# Tuning a minibinder against a prophage protein

The surface this binder covers on its target, a prophage protein, is built from strands and adjoining loops, with aromatic and aliphatic side chains lying among acidic ones. The binder has 88 residues and meets it with two helices.

Target sequence: MIRGISFEIPNKHGRLLGEILKPFETDEYNWLVGGEEAYFIVDGQFEEALFAGAGEIWDGITLKKLLEDNEYYIIFQDLKAFPQGKDIVEVKTYEEFLNSDCQLVLLVVDSCFVSIYCKNNKLIEDLFKNAQHRGYDHIRYITDANDTRTGLSVW

Starting binder: MSFADKFEKWLEFVLERIQRLREEGDDEALKEYLEQKLIAVDLLIKRYKSKLENDEDDDEEYRRRLKELEDLERELKEIYREHFGDDY

Predicted complex (target, then binder):
């Protein structure tokens, strides 16, 4: 069974989270933020962090605007999407992901290594095609057979 | 395994990836990775120092991470000098 996709993004600042999530309807979800070591870039200079702390909950309209309209550098990022009206809970494992209302988990580790878990196979295909269009490296499916992650969190 | 263990595993991963890049002989990729990690480590050091100055909760965890980051910074600078002959 396909769980999601993984790929490598360039190790540089940009709008990469917005680009990665372009096929996903980010604005229709509430988001649990974790991992939160990403920094605004203004006039080529590192500025404050994008997020104040772990456990922040962002509405999707505001998050989409943040990720699409700004430039930033990512060291670690953990974003988890929950349908509106559903409880937001910690999701630490793939089993917890399956048993929750969470629909998508995005993990960026070490600035370059992206993993996306998603319950919708059509969206997985769209995310894969988007990654191909953008020229990201080492794009592969994450499956029951090849998934080696022990947790769905950067920390 | 605790969340603190995940931070330490990242430090190990960084050093292992550097070792692999050195063995592969791709000097351009090694230099790029080292320079990127030095930037990331510097940002984390500054953030954790700021958190400690603001008297926040979890001071012991931030102090531990800060020391490990400073140790990593010194090691990365030494590797850079050994491999490229210049200070970072």
């Amino acid at each position: 069974m396909i769980r999601g996709i993984s790929f490598e993004i360039p190790n540089k600042h940009g709008r990469l989270l917005g680009e990665i999530l372009k096929p996903f309807e980010t604005d229709e979800y509430n988001w649990l933020v974790g991992g939160e070591e990403a920094y605004f870039i203004v006039d080529g200079q590192f500025e404050e962090a994008l997020f104040a702390g772990a456990g922040e909950i962002w509405d999707g309209i505001t998050l989409k605007k943040l990720l699409e309209d700004n430039e930033y550098y990512i060291i670690f990022q953990d974003l988890k999407a929950f349908p509106q009206g559903k409880d937001i809970v910690e999701v630490k494992t793939y089993e917890e992901f399956l048993n929750s209302d969470c629909q998508l988990v995005l993990l960026v580790v070490d600035s370059c290594f992206v993993s996306i878990y998603c319950k919708n196979n059509k969206l997985i295909e769209d995310l894969f095609k988007n990654a191909q269009h953008r020229g990201y490296d080492h794009i592969r499916y994450i499956t029951d057979a090849n998934d080696t992650r022990t947790g769905l969190s950067v920390w | 395994m605790s969340f603190a263990d995940k931070f330490e595993k990242w430090l190990e991963f960084v050093l292992e990836r550097i070792q692999r890049l050195r063995e592969e002989g791709d000097d351009e990729a090694l230099k790029e990775y080292l320079e990127q990690k030095l930037i990331a480590v510097d940002l984390l050091i500054k953030r954790y120092k700021s958190k400690l100055e603001n008297d926040e909760d979890d001071d012991e965890e931030y102090r531990r991470r800060l020391k490990e980051l400073e140790d990593l910074e010194r090691e990365l600078k030494e590797i850079y000098r050994e491999h490229f002959g210049d200070d970072y």

Nothing here comes from an assay: all structures and effects on binding are a model's predictions.

At the start, the binder's first helix reaches target Phe76, Asp110, Phe113 and Trp155. Its second runs from target Asn11, Tyr73 and Asp110 past Ile75 to Glu37, Tyr39 and Phe46. Each round mutates the best design so far, the incumbent, and is judged against it.

## Round 1: W10H and K37N

W10H and K37N, placed in the incumbent, shift predicted binding unfavorably. Binder Trp10 lies against target Phe76 and hydrogen-bonds to Asp110, with which binder Lys37 forms a salt bridge. Histidine offers a smaller ring and asparagine no charge, so either could matter, but the variant has no reliable modelled pose to inspect.

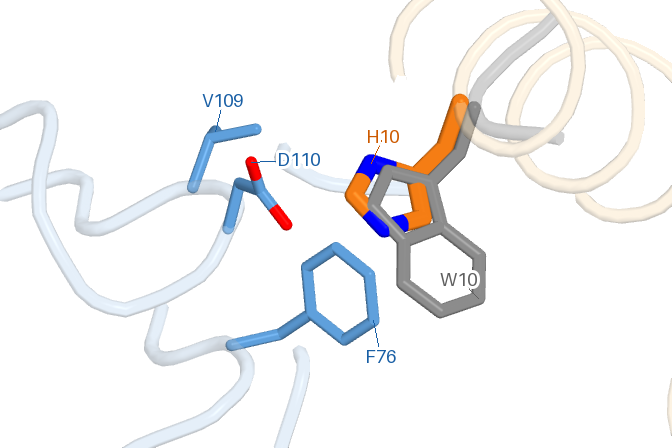
W10H overlaid on the earlier pose, with the old side chain gray, the new one orange, and target Phe76, Val109 and Asp110 blue. Here and below, any dashes link polar atoms that lie close in one sampled model; a bond that most other predictions lack is treated as absent in the text.

## Round 2: E32K

For E32K, the model predicts impaired binding. Binder Glu32, on the second helix, has no lasting contact with the target, yet reversing its charge leaves the complex uncertain. The contacts do not explain this.

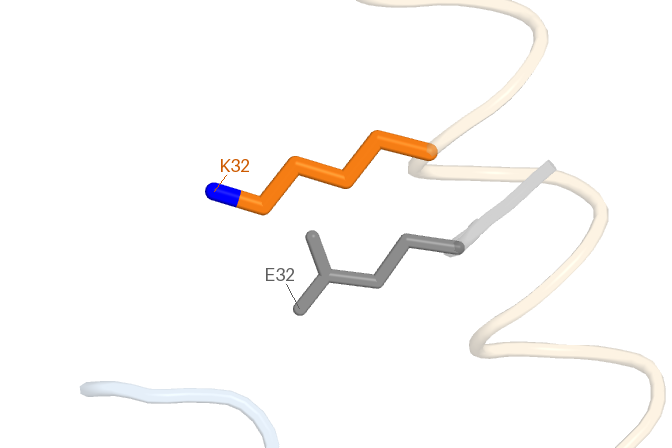
E32K, with no target residue near enough to draw.

## Round 3: K37Q and Y48I

With K37Q and Y48I, the computed interaction weakens. Glutamine cannot reproduce the salt bridge from binder Lys37 to target Asp110, whereas binder Tyr48 only grazes target Glu37. The lost charge is the likelier cause, though the mutations are not separated and the variant's placement is unsure.

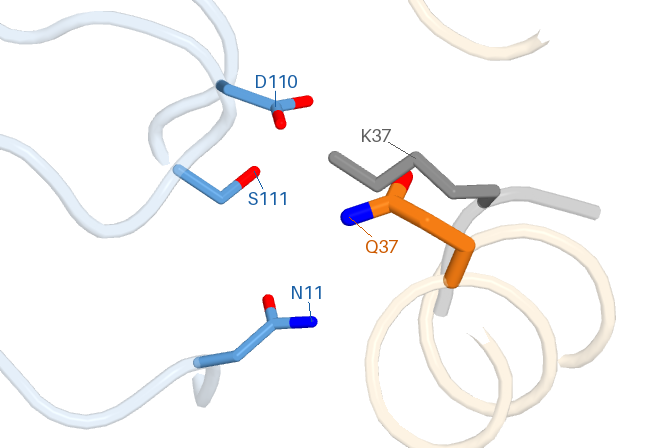
K37Q beside target Asn11, Asp110 and Ser111.

## Round 4: V14F and Y33K

The variant carrying V14F and Y33K is modelled as a compromised binder. Binder Val14 just brushes target Asp110, while binder Tyr33 rests against it and makes a hydrogen bond. Phenylalanine may crowd this spot, or flexible lysine may replace the tyrosine poorly despite its complementary charge. No dependable pose emerges.

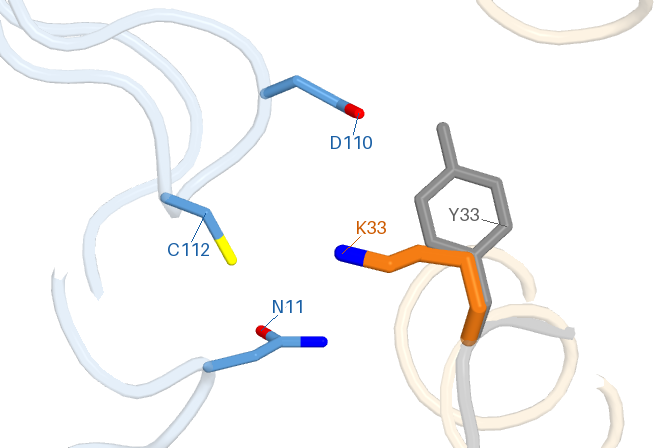
Y33K overlaid on the earlier pose, near target Asn11, Asp110 and Cys112.

## Round 5: K37N and L44K

Grafting K37N and L44K onto the incumbent greatly loosens its predicted grip. Position 37 again loses its charge, and binder Leu44, which touches target Glu37 and Ile75, gains one. The model cannot settle on a complex, but a lysine against nonpolar Ile75 plausibly adds to the cost.

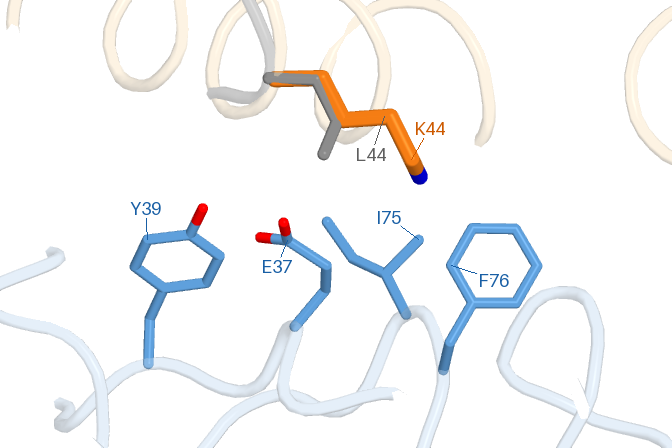
L44K overlaid on the earlier pose, near target Glu37, Tyr39, Ile75 and Phe76.

## Round 6: R17L and L44Y

R17L with L44Y moves predicted binding in an unfavorable direction. Binder Arg17 leans on target Phe113, which the shorter leucine may struggle to reach. At position 44, tyrosine may fit beside target Ile75 less well than leucine. Without a trustworthy pose, both ideas are guesses, and the starting design remains the incumbent.

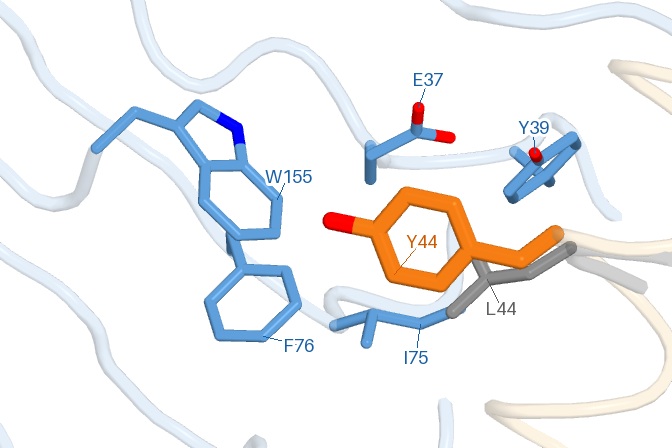
L44Y overlaid on the earlier pose, near target Glu37, Tyr39, Ile75, Phe76 and Trp155.

## Round 7: R17Y, Q36G, K37R and D71N

For R17Y, Q36G, K37R and D71N together, the model predicts greatly improved binding. Binder Arg37 keeps the salt bridge to target Asp110 and, in place of lysine's backbone hydrogen bond there, bonds to Tyr73 and Ser111. Arginine's broad charged tip suits such multiple partners. Binder Tyr17 maintains the contact with target Phe113, now ring against ring.

Binder Gly36 gives up glutamine's hydrogen bond to target Tyr73 and most of its contact with Asn11, perhaps making room for the arginine. Asn71, on the binder's third helix, stays clear of the target. Credit cannot be divided, and all four mutations carry forward.

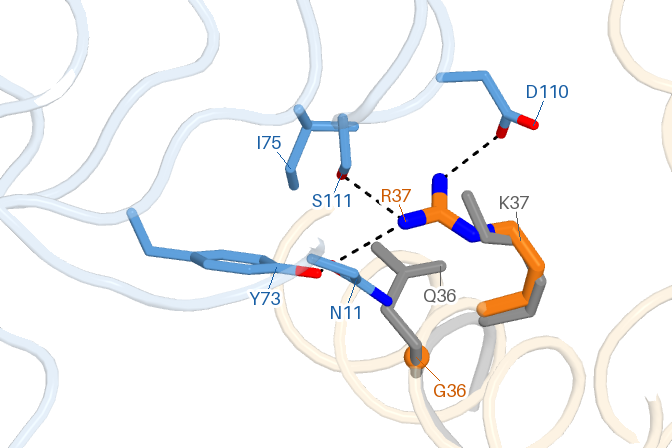
K37R and Q36G among target Asn11, Tyr73, Ile75, Asp110 and Ser111.

## Round 8: F13I

In the F13I variant, the computed interaction is much weaker. Binder Phe13 contacts target Asp110 and Phe113; isoleucine keeps Asp110 but trades Phe113 for Phe76 and Val109.

The binder also shifts. Its Lys6, Lys9 and Trp10 gain contacts with target Glu36, Trp155 and Ile75, respectively, while its Phe3, Ile39 and Ala40 lose Trp155, Phe46 and Ile75. In this background, the losses seem to outweigh the gains, and Phe13 stays.

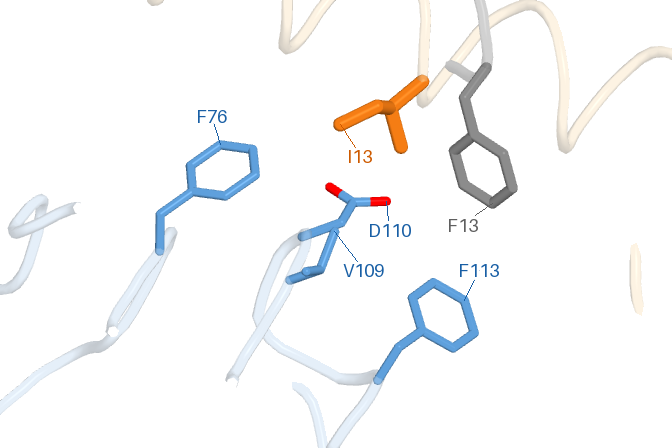
F13I beside target Phe76, Val109, Asp110 and Phe113.

## Round 9: K9Y and R47F

The variant with K9Y and R47F is modelled as an improved binder. Binder Lys9 has no steady partner, but tyrosine reaches target Phe76 and Trp155. Binder Phe47 gives up arginine's salt bridge to target Glu37, keeps Tyr39, and adds Phe46, Glu47 and Glu48. Both new rings meet aromatic neighbors, probably burying more nonpolar surface.

The pose moves, bringing binder Lys6 into a salt bridge with target Glu37 and binder Phe7 against that same residue. Binder Trp10 loses some contact with target Asp110, and Arg37 loses its bonds to target Tyr73 and Ser111. Both mutations join the incumbent.

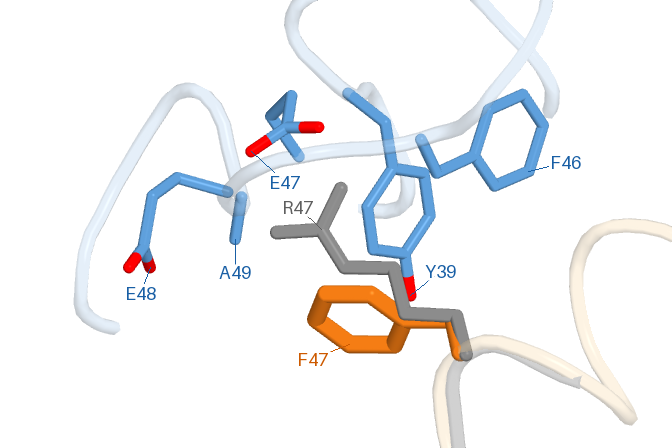
R47F with the old binder overlaid on the new pose, near target Tyr39, Phe46, Glu47, Glu48 and Ala49.

## Round 10: F13Y and F47I

Adding F13Y and F47I sharply loosens the predicted grip. Binder Phe13 now touches target Val109, Asp110 and Phe113, where an extra hydroxyl may be hard to accommodate. Isoleucine at 47 removes the flat ring lying against target Tyr39 and Phe46. Either could explain why the model finds no convincing arrangement.

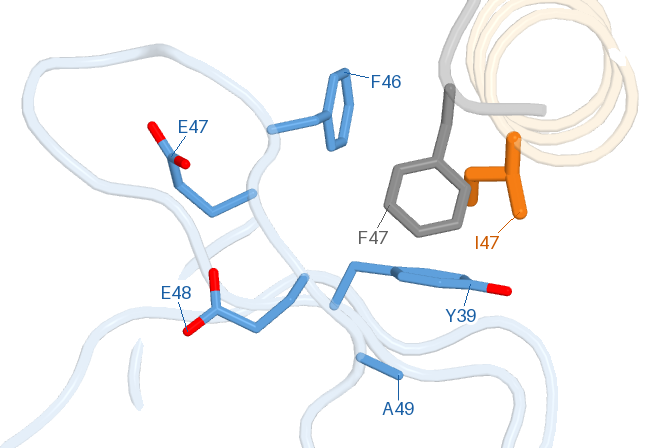
F47I near target Tyr39, Phe46, Glu47, Glu48 and Ala49.

## Round 11: Y9N and Y33F

Y9N and Y33F, placed in the incumbent, shift predicted binding very unfavorably. Small, polar asparagine is unlikely to cover target Phe76 and Trp155 as binder Tyr9 does. Phenylalanine at 33 lacks the hydroxyl for bonding to target Asp110. The pose becomes doubtful, and the two losses cannot be weighed separately.

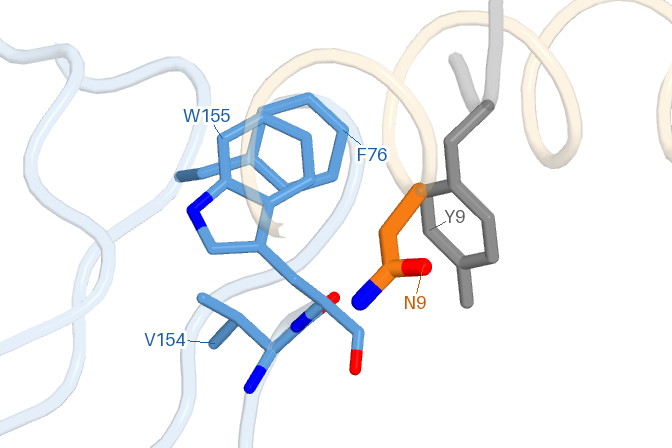
Y9N overlaid on the earlier pose, near target Phe76, Val154 and Trp155.

## Round 12: L44P

For L44P, the model predicts severely impaired binding and cannot place the binder with assurance. In the incumbent, binder Leu44 nestles against target Tyr39, Phe46 and Ile75. Proline has less reach and lacks the backbone hydrogen a helix needs, so it probably disturbs both this contact and the second helix itself.

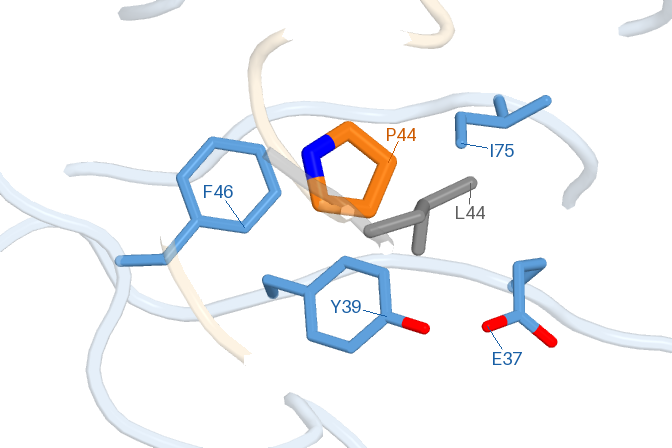
L44P near target Glu37, Tyr39, Phe46 and Ile75.

## Round 13: K6E and L44I

With K6E and L44I, the computed interaction weakens greatly. Binder Lys6 touches target Trp155 and forms salt bridges with Glu36 and Glu37, which should repel a glutamate. Isoleucine at 44 remains nonpolar but branches nearer the backbone, possibly spoiling the fit. Charge reversal is the more obvious suspect, though no reliable pose confirms it.

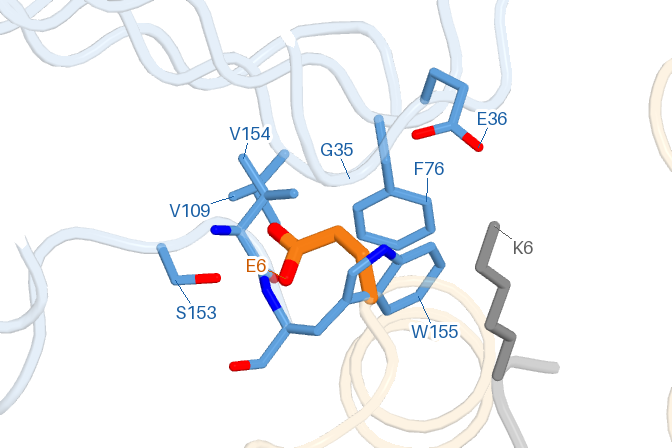
K6E overlaid on the earlier pose, with nearby target residues including Glu36, Phe76 and Trp155.

## Round 14: F13I and S50K

The variant combining F13I and S50K is modelled as an improved binder. As in round 8, binder Ile13 trades target Phe113 for Phe76 while touching Val109 and Asp110. Binder Met1 also gains contact with target Trp155. Neither serine nor lysine at position 50 steadily touches the target.

Why does F13I fare differently now? Tyr9 and Phe47 may hold the binder in a pose that suits isoleucine, or Lys50 may help through its general attraction to an acidic surface. This round cannot distinguish those explanations, and both mutations are kept.

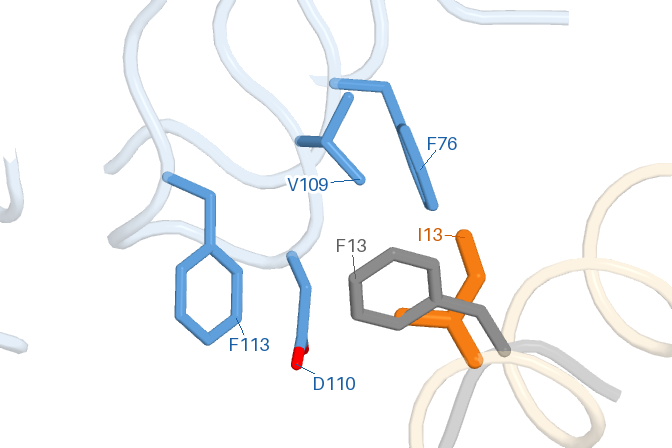
F13I beside target Phe76, Val109, Asp110 and Phe113.

## Round 15: F7K

Grafting F7K onto the incumbent improves its predicted grip. Binder Phe7 by now only skims target Glu37, and lysine makes no persistent contact, so the contacts do not explain the gain. Exchanging a little-used nonpolar ring for a positive charge near acidic residues may help. The mutation is kept.

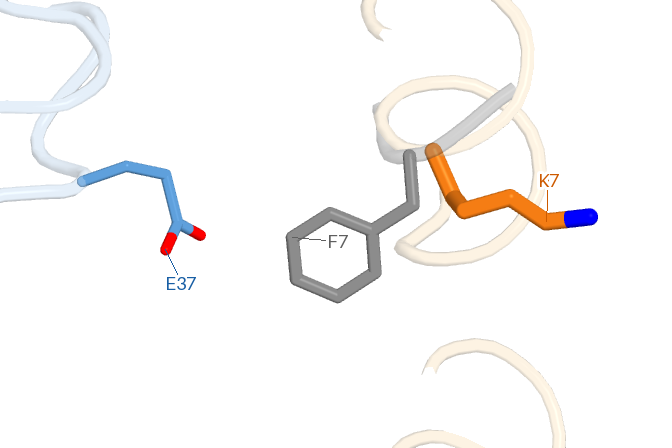
F7K near target Glu37.

## What the predictions favor

The round 15 design is the best overall, with a confidently modelled interface and far better predicted binding than the start. It carries F7K, K9Y, F13I, R17Y, Q36G, K37R, R47F, S50K and D71N.

Final binder: MSFADKKEYWLEIVLEYIQRLREEGDDEALKEYLEGRLIAVDLLIKFYKKKLENDEDDDEEYRRRLKELENLERELKEIYREHFGDDY

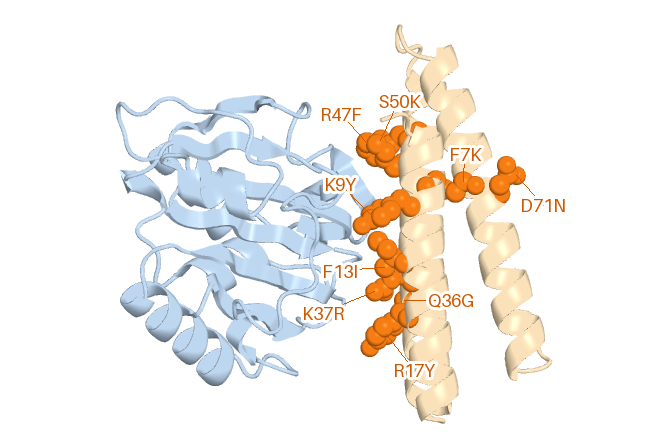
The final complex, with the target pale blue, the binder pale orange, and side chains that differ from the start as orange spheres.

Around target Asp110, the predictions favor a positive charge at binder position 37, here arginine, supported by hydrogen bonds from Trp10 and Tyr33. They also favor positive charge toward the other acids: binder Lys6 pairs with target Glu36, and binder Lys51 with Glu48.

The target's nonpolar patches call for rings and well-fitted aliphatic side chains. Binder Tyr9 covers target Phe76 and Trp155, Tyr17 meets Phe113, and Leu44 and Phe47 share Tyr39 and Phe46. Isoleucine at 13 fits against target Phe76 and Val109, but is favored only alongside the later mutations.

The models argue against neutralizing binder position 37, making position 6 acidic, removing the rings at 9 and 47, or replacing Tyr33, Trp10 or Leu44. Most of these warnings come from paired mutations and are tentative; the clearest is to keep proline out of position 44.